Designing a minibinder against UPF0102 protein J421_3528

The binder studied here covers a patch of its target, UPF0102 protein J421_3528 from Gemmatimonadota, that combines a greasy groove with a rim of positive charge. The groove lies between helices and a strand, and arginines surround it. The starting binder is a 66-residue minibinder with two helices joined by a loop. Every structure and every verdict on binding below is computed, not measured in a laboratory.

Target sequence: MTDVRQGTGALGERVAARWLLRHGWTIVAHRFRSGHRDLDLVARRGADVAFVEVKARRGLGFGDPVEAVGWRKRRELVRSAWVWIDRCGRPGEAYRFDVIGVLLTRSGARIRHVEHAFDVPARC
Starting binder sequence: SREEALRQFRRDLAEFIADFEFFLKVVSSPPSDSDVPFTDEDLIAFKRILTRDFREIVEDFLRDFQ

The two are predicted to dock like this:
Amino acid sequence: MTDVRQGTGALGERVAARWLLRHGWTIVAHRFRSGHRDLDLVARRGADVAFVEVKARRGLGFGDPVEAVGWRKRRELVRSAWVWIDRCGRPGEAYRFDVIGVLLTRSGARIRHVEHAFDVPARC
Amino acid sequence: SREEALRQFRRDLAEFIADFEFFLKVVSSPPSDSDVPFTDEDLIAFKRILTRDFREIVEDFLRDFQ
Repeated sequence: MTDVRQGTGALGERVAARWLLRHGWTIVAHRFRSGHRDLDLVARRGADVAFVEVKARRGLGFGDPVEAVGWRKRRELVRSAWVWIDRCGRPGEAYRFDVIGVLLTRSGARIRHVEHAFDVPARC
Repeated sequence: SREEALRQFRRDLAEFIADFEFFLKVVSSPPSDSDVPFTDEDLIAFKRILTRDFREIVEDFLRDFQ
């Protein structure tokens, strides 16, 4: 389980979900527990399902808020994605991982949505 | 160890203070241009999370410090 004490993270997830809703997505899971690494958000839009990692931070906007997801974390996330797909997936859906960077400022949030940040590889 | 518990407590408390100071800045700032404005529900949720986090920081420390 990732750090549940971070208020920044929780606010970021709420904001990211609302941004996705505004852009035509439905949120079908929040902090999905698979027995592996939790999935922050799972969103569906038509036949597309995005597993969304939310990266939130407070502040002045220094540097790139969206950092690459390391290979070890990707492996755990892929395992969790397949648990979700086995339970909830539908024939013909396309799966991907997205990253949403959330910069939390005193007056609101700025969003950077990185679509197709990495693929969900075939299970083997 | 007791040293590890103290170090973790200080780290947790520092993060809590930063979150709390951010909350205070948000509630004292007029809304402005942003991709996603905060709602009243966001601020209520954040307040609840801050309260829970502080309680957990203290409880975790007391359990770990022995």

On the target, Leu11, Val15 and Trp19 line the helical side of the groove, and Leu104 lies on the strand side. Arg14, Arg18, Arg22 and Arg58 supply much of the charge, while the strand from Gly108 to Ile111 offers its backbone. In the starting model, the binder's Phe38 packs into the groove and its Phe22 packs beside Arg58 and Leu104. The binder's Asp42 forms salt bridges with the target's Arg14 and Arg18, its Asp19 forms one with Arg58, and its loop residues Asp35 and Val36 pair with the backbone of Ala109. Each mutant below is compared with the incumbent, the best design so far.

1. The first mutant is K25E/E59R, with one substitution on each binder helix. Its predicted binding outcome, with the incumbent as the point of comparison, is a gain, so both substitutions are carried forward. Residue 25 only grazes the target's Arg106 before and after, and residue 59 has no lasting contact either way. A likely reason is that Glu25 places a negative charge near Arg106 where lysine placed a positive one, though the pair cannot be separated.

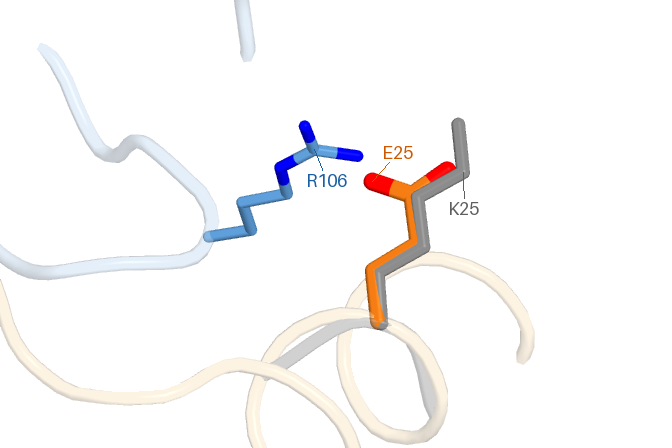
Close-up of K25E near the target's Arg106, with the old side chain in gray, the new one in orange and the target residue in blue. Here and below, any dashes link polar atoms that lie close in one sampled model; the description keeps to bonds found in a majority of the models.

2. Next comes E21R/R48E, again one substitution per helix. So here's the deal with this mutant: it is predicted to bind the target about the same, and the incumbent stays. Neither position holds a lasting contact with the target in either version. The charges simply trade places away from the interface, which probably explains why so little changes.

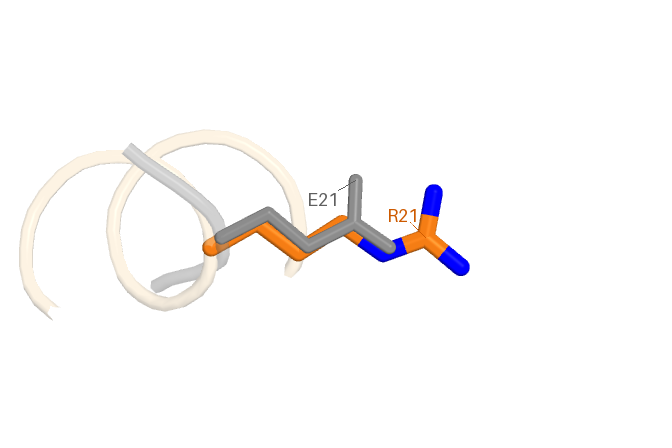
Close-up of E21R, where no target residue is close enough to be drawn.

3. F22Y/E25Q alters two positions on the first helix. It weakens predicted binding, and the incumbent stays. Tyr22 keeps phenylalanine's packing on the target's Arg58, Leu104 and Thr105 and adds a hydrogen bond to the backbone of Thr105. Gln25 packs more firmly on Arg106 than Glu25 did, and the binder's Ser32 and Phe38 gain contacts with Ser107. Those additions do not explain a loss; one possible factor is that glutamine gives up the negative charge beside Arg106.

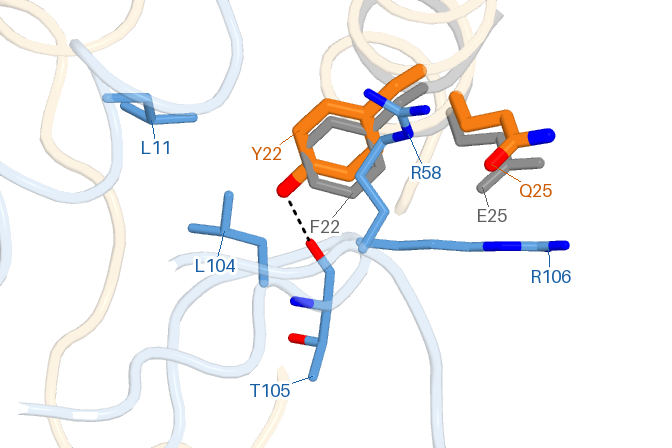
Close-up of F22Y and E25Q with the target's Leu11, Arg58, Leu104, Thr105 and Arg106.

4. D35N/D42H changes a loop residue and one early in the second helix. Modeling suggests that, upon these substitutions, the binder loses affinity for the target, so the incumbent stays. Asp35 had paired with the backbone of the target's Ala109 and bonded to that of Ile111; Asn35 instead bonds to Thr105, Ser107 and Arg110. Asp42 had bridged Arg14 and Arg18, whereas His42 packs on them and bonds to the backbone of Arg14. Losing a full negative charge between two arginines may be costly, but D35N could also contribute.

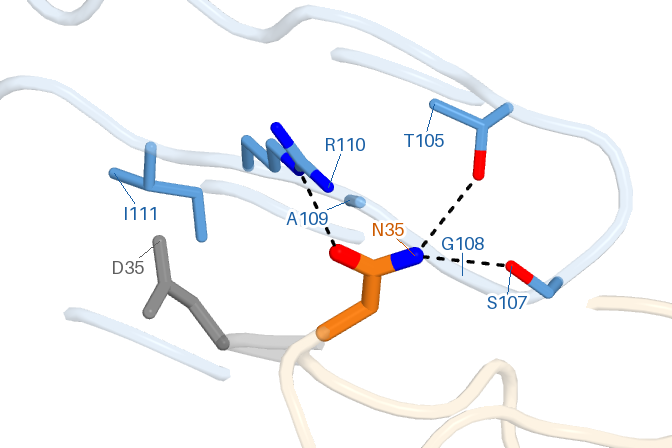
Close-up of D35N with the target's Thr105, Ser107, Gly108, Ala109, Arg110 and Ile111.

5. E41D/I49W places both substitutions on the second helix. Predicted binding strength for this mutant seems level with the incumbent, which stays. Residue 41 keeps its negative charge and its faint touch on the target's Arg14. Ile49 had only light contact with Gly7 and Ala10, while the larger Trp49 packs on both and reaches Leu11 and Arg14. The contacts do not show why this broader coverage brings no predicted benefit.

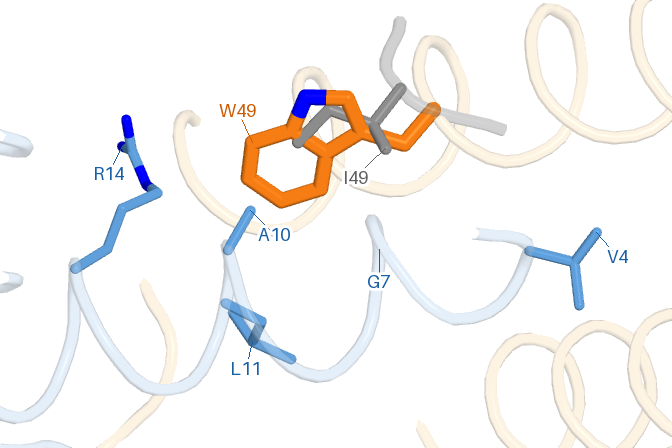
Close-up of I49W with the target's Val4, Gly7, Ala10, Leu11 and Arg14.

6. D53N/D60E works further along the second helix, near the target's Arg5. The modeled complex suggests that this pair, versus the incumbent, does not change binding to the target, and the incumbent stays. Asn53 still packs on Arg5 and adds a hydrogen bond to its backbone. Glu60 keeps the charge of Asp60 but loses the salt bridge with Arg5. The new bond may offset the lost one, though the pair does not settle that.

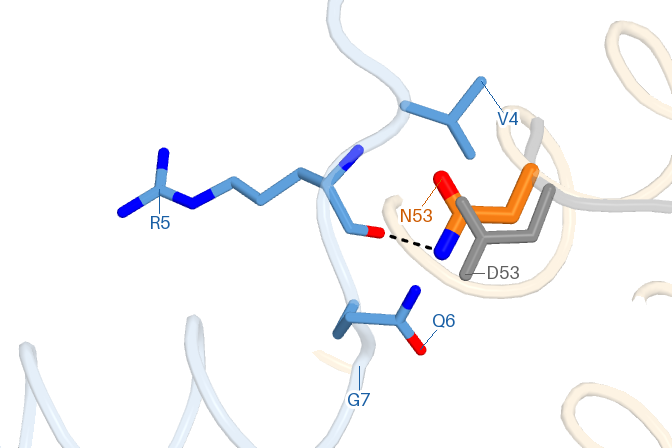
Close-up of D53N with the target's Val4, Arg5, Gln6 and Gly7.

7. L6R/A18G returns to the first helix. The predicted binding outcome, measured against the incumbent, is a gain, and both substitutions are carried forward. Residue 6 has no lasting target contact in either form, and residue 18 merely brushes the target's Arg58 in both. Elsewhere, the binder's Asp35 now packs on Trp19, Phe46 on Thr8 and Ile49 on Gln6, while Asp19 loses its hydrogen bond to Thr8. The contacts at the substituted positions do not explain the improvement.

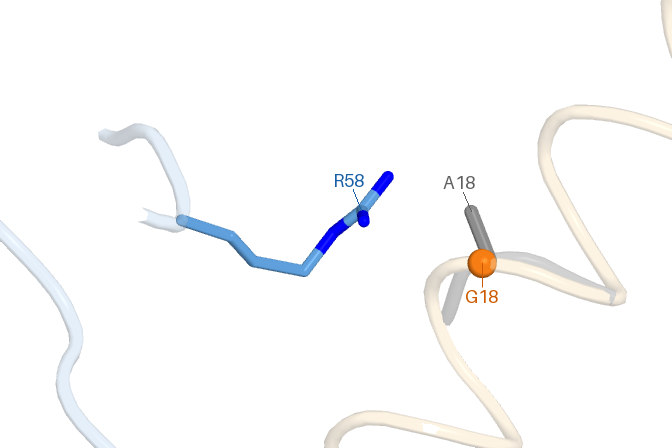
Close-up of A18G beside the target's Arg58.

8. F22L/D35L puts leucine at one helix position and one loop position. So here's the deal with this mutant: its predicted binding is about the same, and the incumbent stays. Leu22 keeps phenylalanine's packing partners, the target's Arg58, Leu104 and Thr105. Leu35 loses the backbone pairing with Ala109 and the bond to the backbone of Ile111, but packs along Ser107 to Arg110. The binder's Glu15 gains a salt bridge with Arg58 and its Asp19 a hydrogen bond to Thr8, which may compensate for the polar contacts lost at 35.

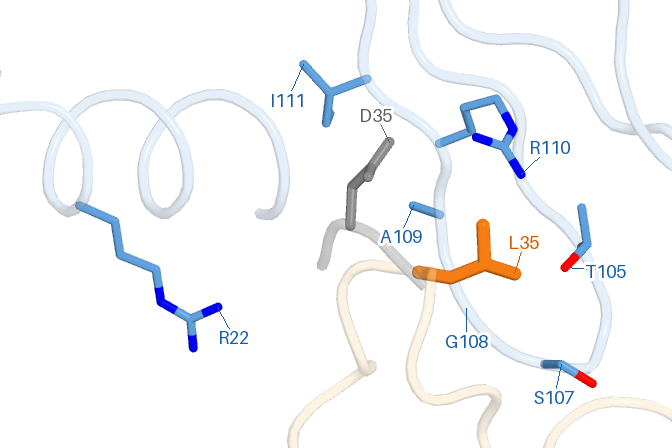
Close-up of D35L with the target's Arg22, Thr105, Ser107, Gly108, Ala109, Arg110 and Ile111.

9. D19L/F38I affects the first helix and the loop. It weakens predicted binding by a wide margin, and the incumbent stays. Asp19 had a salt bridge with the target's Arg58; Leu19 can only pack on Arg58 and Gly7. Phe38 had packed on Leu11, Val15, Leu104 and Gly108, but Ile38 keeps only Gly108. The smaller isoleucine probably fills the groove poorly, and the missing charge at 19 may add to the damage.

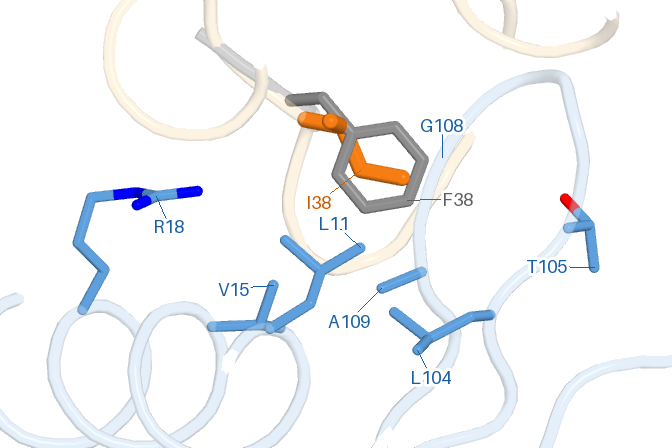
Close-up of F38I with the target's Leu11, Val15, Arg18, Leu104, Thr105, Gly108 and Ala109.

10. S29T/I49T introduces threonine in the loop and on the second helix. Modeling suggests that, upon these substitutions, the binder gains affinity for the target, and both are carried forward. Thr29 packs on the target's Ser107 as well as Arg106, whereas Ser29 packed on Arg106 alone. Thr49 keeps Gln6 but gives up Ala10, and the binder's Phe38 adds packing on Ala109. Threonine's extra methyl group may account for the wider contact at 29, but the share due to each substitution is unknown.

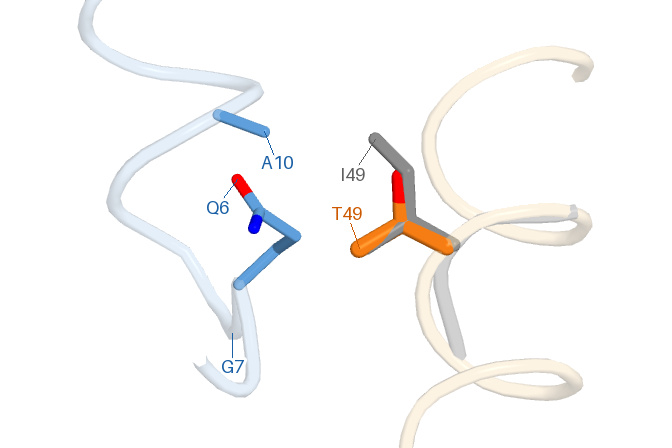
Close-up of I49T with the target's Gln6, Gly7 and Ala10.

11. F38W/D42W puts tryptophan at a loop position and a second-helix position. Predicted binding strength for this mutant seems much lower than for the incumbent, which stays. Trp38 loses the target's Leu11 but gains packing on Ser107 and a hydrogen bond to the backbone of Thr105. Trp42 packs on Leu11, Arg14, Val15 and Arg18, yet the salt bridges of Asp42 are gone. A neutral ring probably cannot replace a negative charge between those arginines, though F38W may also do harm.

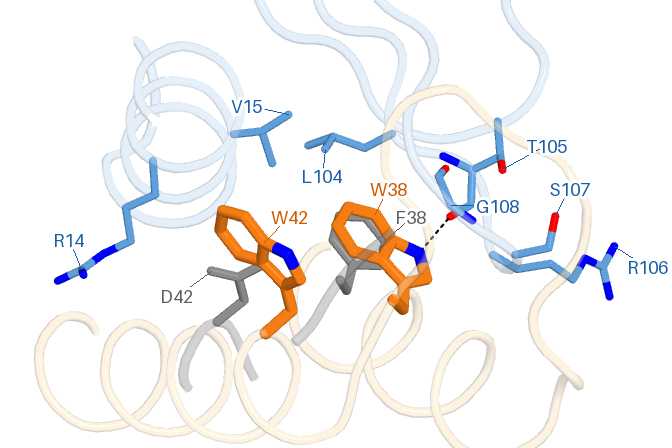
Close-up of F38W and D42W with the target's Arg14, Val15, Leu104, Thr105, Arg106, Ser107 and Gly108.

12. E25Q/F46H pairs a first-helix substitution with one on the second helix. The modeled complex suggests that this mutant, versus the incumbent, binds the target far more loosely, and the incumbent stays. Residue 25 grazes Arg106 in both forms. Phe46 had packed on the target's Thr8 and Leu11; His46 keeps Leu11, packs on Gly7 and bonds to its backbone. Histidine is more polar than phenylalanine, so it may suit the greasy surface of Leu11 less well.

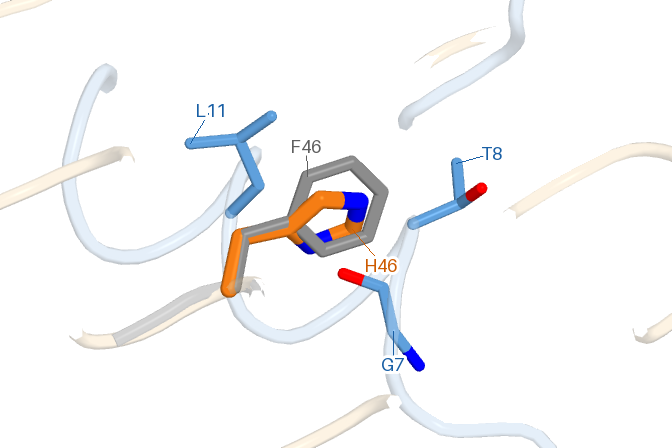
Close-up of F46H with the target's Gly7, Thr8 and Leu11.

13. A45D/F46M changes neighboring residues on the second helix. The predicted outcome, set against the incumbent, is a large loss, and the incumbent stays. Ala45 had packed on the target's Arg14, but Asp45 scarcely meets it and forms no salt bridge. Met46 keeps Leu11 and loses Thr8. In the loop, Asp35 loses its backbone bond to Arg22 and Ser32 its bond to Ser107. Methionine lacks phenylalanine's aromatic ring, which may matter here, but A45D is not ruled out as a cause.

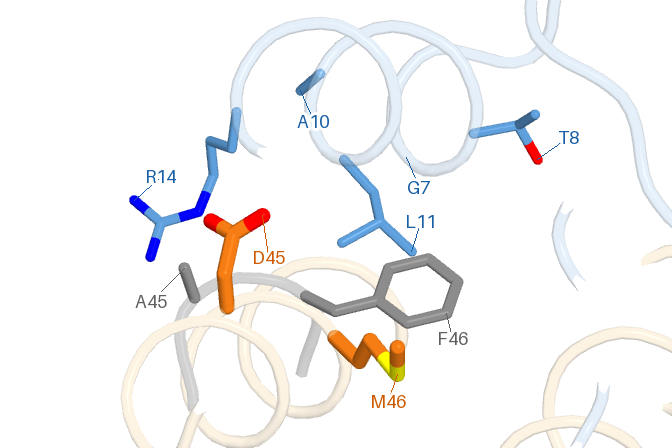
Close-up of F46M and A45D with the target's Gly7, Thr8, Ala10, Leu11 and Arg14.

14. D19R/R63I changes one residue on each helix. So here's the deal with this mutant: it is predicted to bind the target much worse, and the incumbent stays. Asp19 had a salt bridge with the target's Arg58, while Arg19 packs on Gly7 instead. Residue 63 has no lasting target contact in either form. Placing a positive charge near Arg58 probably causes repulsion where there had been attraction.

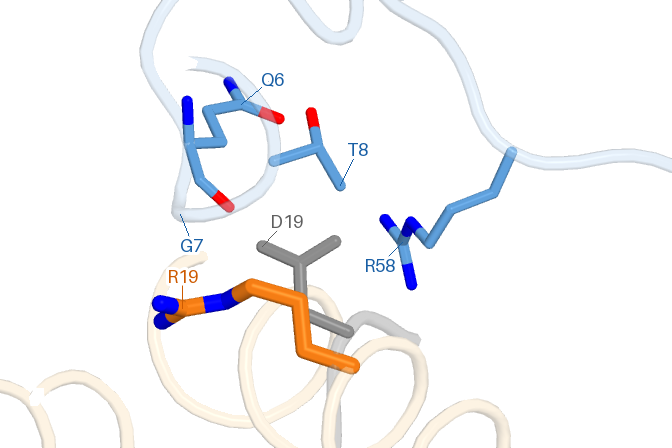
Close-up of D19R with the target's Gln6, Gly7, Thr8 and Arg58.

15. G18N/P31Y changes the first helix and the loop. It weakens predicted binding, and the incumbent stays. Gly18 only brushes the target's Arg58, whereas Asn18 forms hydrogen bonds to it through both side chain and backbone. Residue 31 touches Ser107 lightly in either form. The binder's Asp35 loses packing on Ile111 and its Phe38 loses Ala109. These losses may outweigh the new bonds, but the contacts leave the cause open.

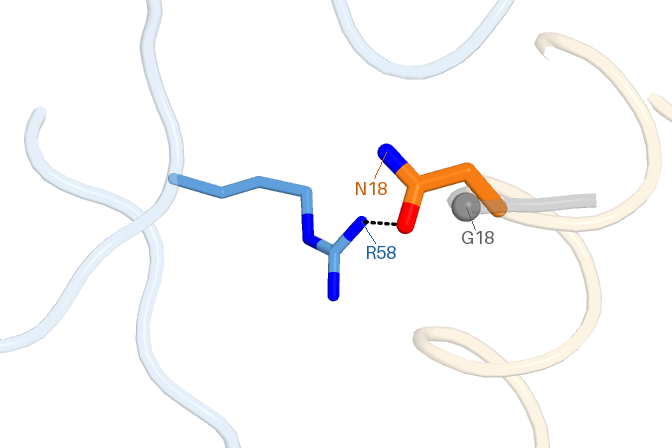
Close-up of G18N beside the target's Arg58.

16. E41D/D42L changes adjacent acidic residues on the second helix. Modeling suggests that, upon these substitutions, the binder loses a great deal of affinity for the target, and the incumbent stays. Asp41 gains a salt bridge with the target's Arg18. Leu42, however, packs only on Arg14, giving up Leu11 and the salt bridges of Asp42. The likeliest reason is the lost charge at 42, which the new bridge from 41 does not appear to replace.

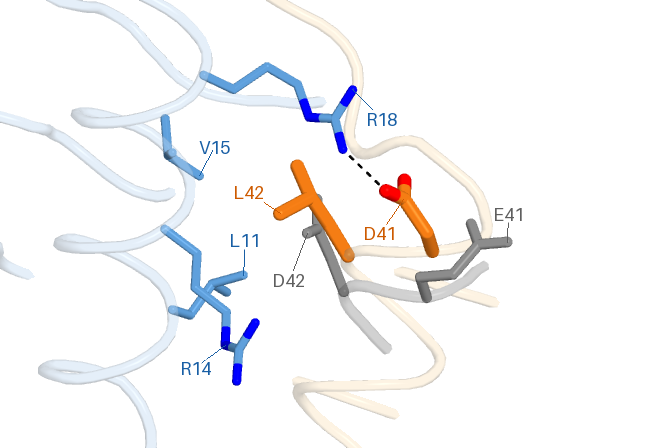
Close-up of D42L and E41D with the target's Leu11, Arg14, Val15 and Arg18.

The best design overall is therefore the mutant reached with S29T/I49T. It differs from the start by K25E, E59R, L6R, A18G, S29T and I49T, and its predicted binding is far better than the starting binder's.

Final binder sequence: SREEARRQFRRDLAEFIGDFEFFLEVVSTPPSDSDVPFTDEDLIAFKRTLTRDFREIVRDFLRDFQ

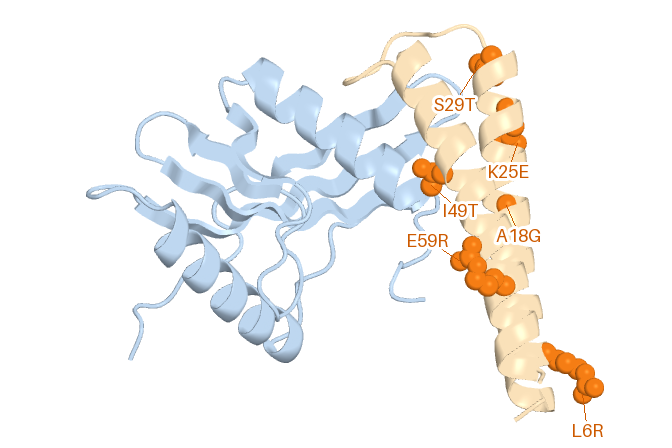
The whole final complex, with the target in pale blue, the binder in pale orange and the side chains that differ from the start as orange spheres.

What the predictions favor on this target is acid facing arginine and an aromatic ring in the groove. Position 42 makes the strongest case for acid: histidine, tryptophan and leucine each accompany a predicted loss there, although always alongside another substitution. Position 19 also appears to need its aspartate opposite Arg58, since leucine and arginine both appear in much weaker mutants. Glutamate at 25 looks preferable to lysine or glutamine near Arg106, with the same caution about paired changes.

Phenylalanine seems the best fit at 38, where both smaller isoleucine and larger tryptophan coincide with large losses, and at 46, where histidine and methionine do. Position 22 is more forgiving, as leucine keeps its packing without a predicted penalty in its pair. Position 35 is less clear: asparagine appears in a weaker mutant, but leucine in one that holds level. Position 49 accepts tryptophan, and threonine there belongs to a favorable pair.

The things to avoid are positive charge facing the target's arginines, neutral replacements for Asp42, and the assumption that more contacts mean tighter binding. One spot remains open to question in the final model: the binder's Glu56 sits close to the target's Asp3, where like charges should repel.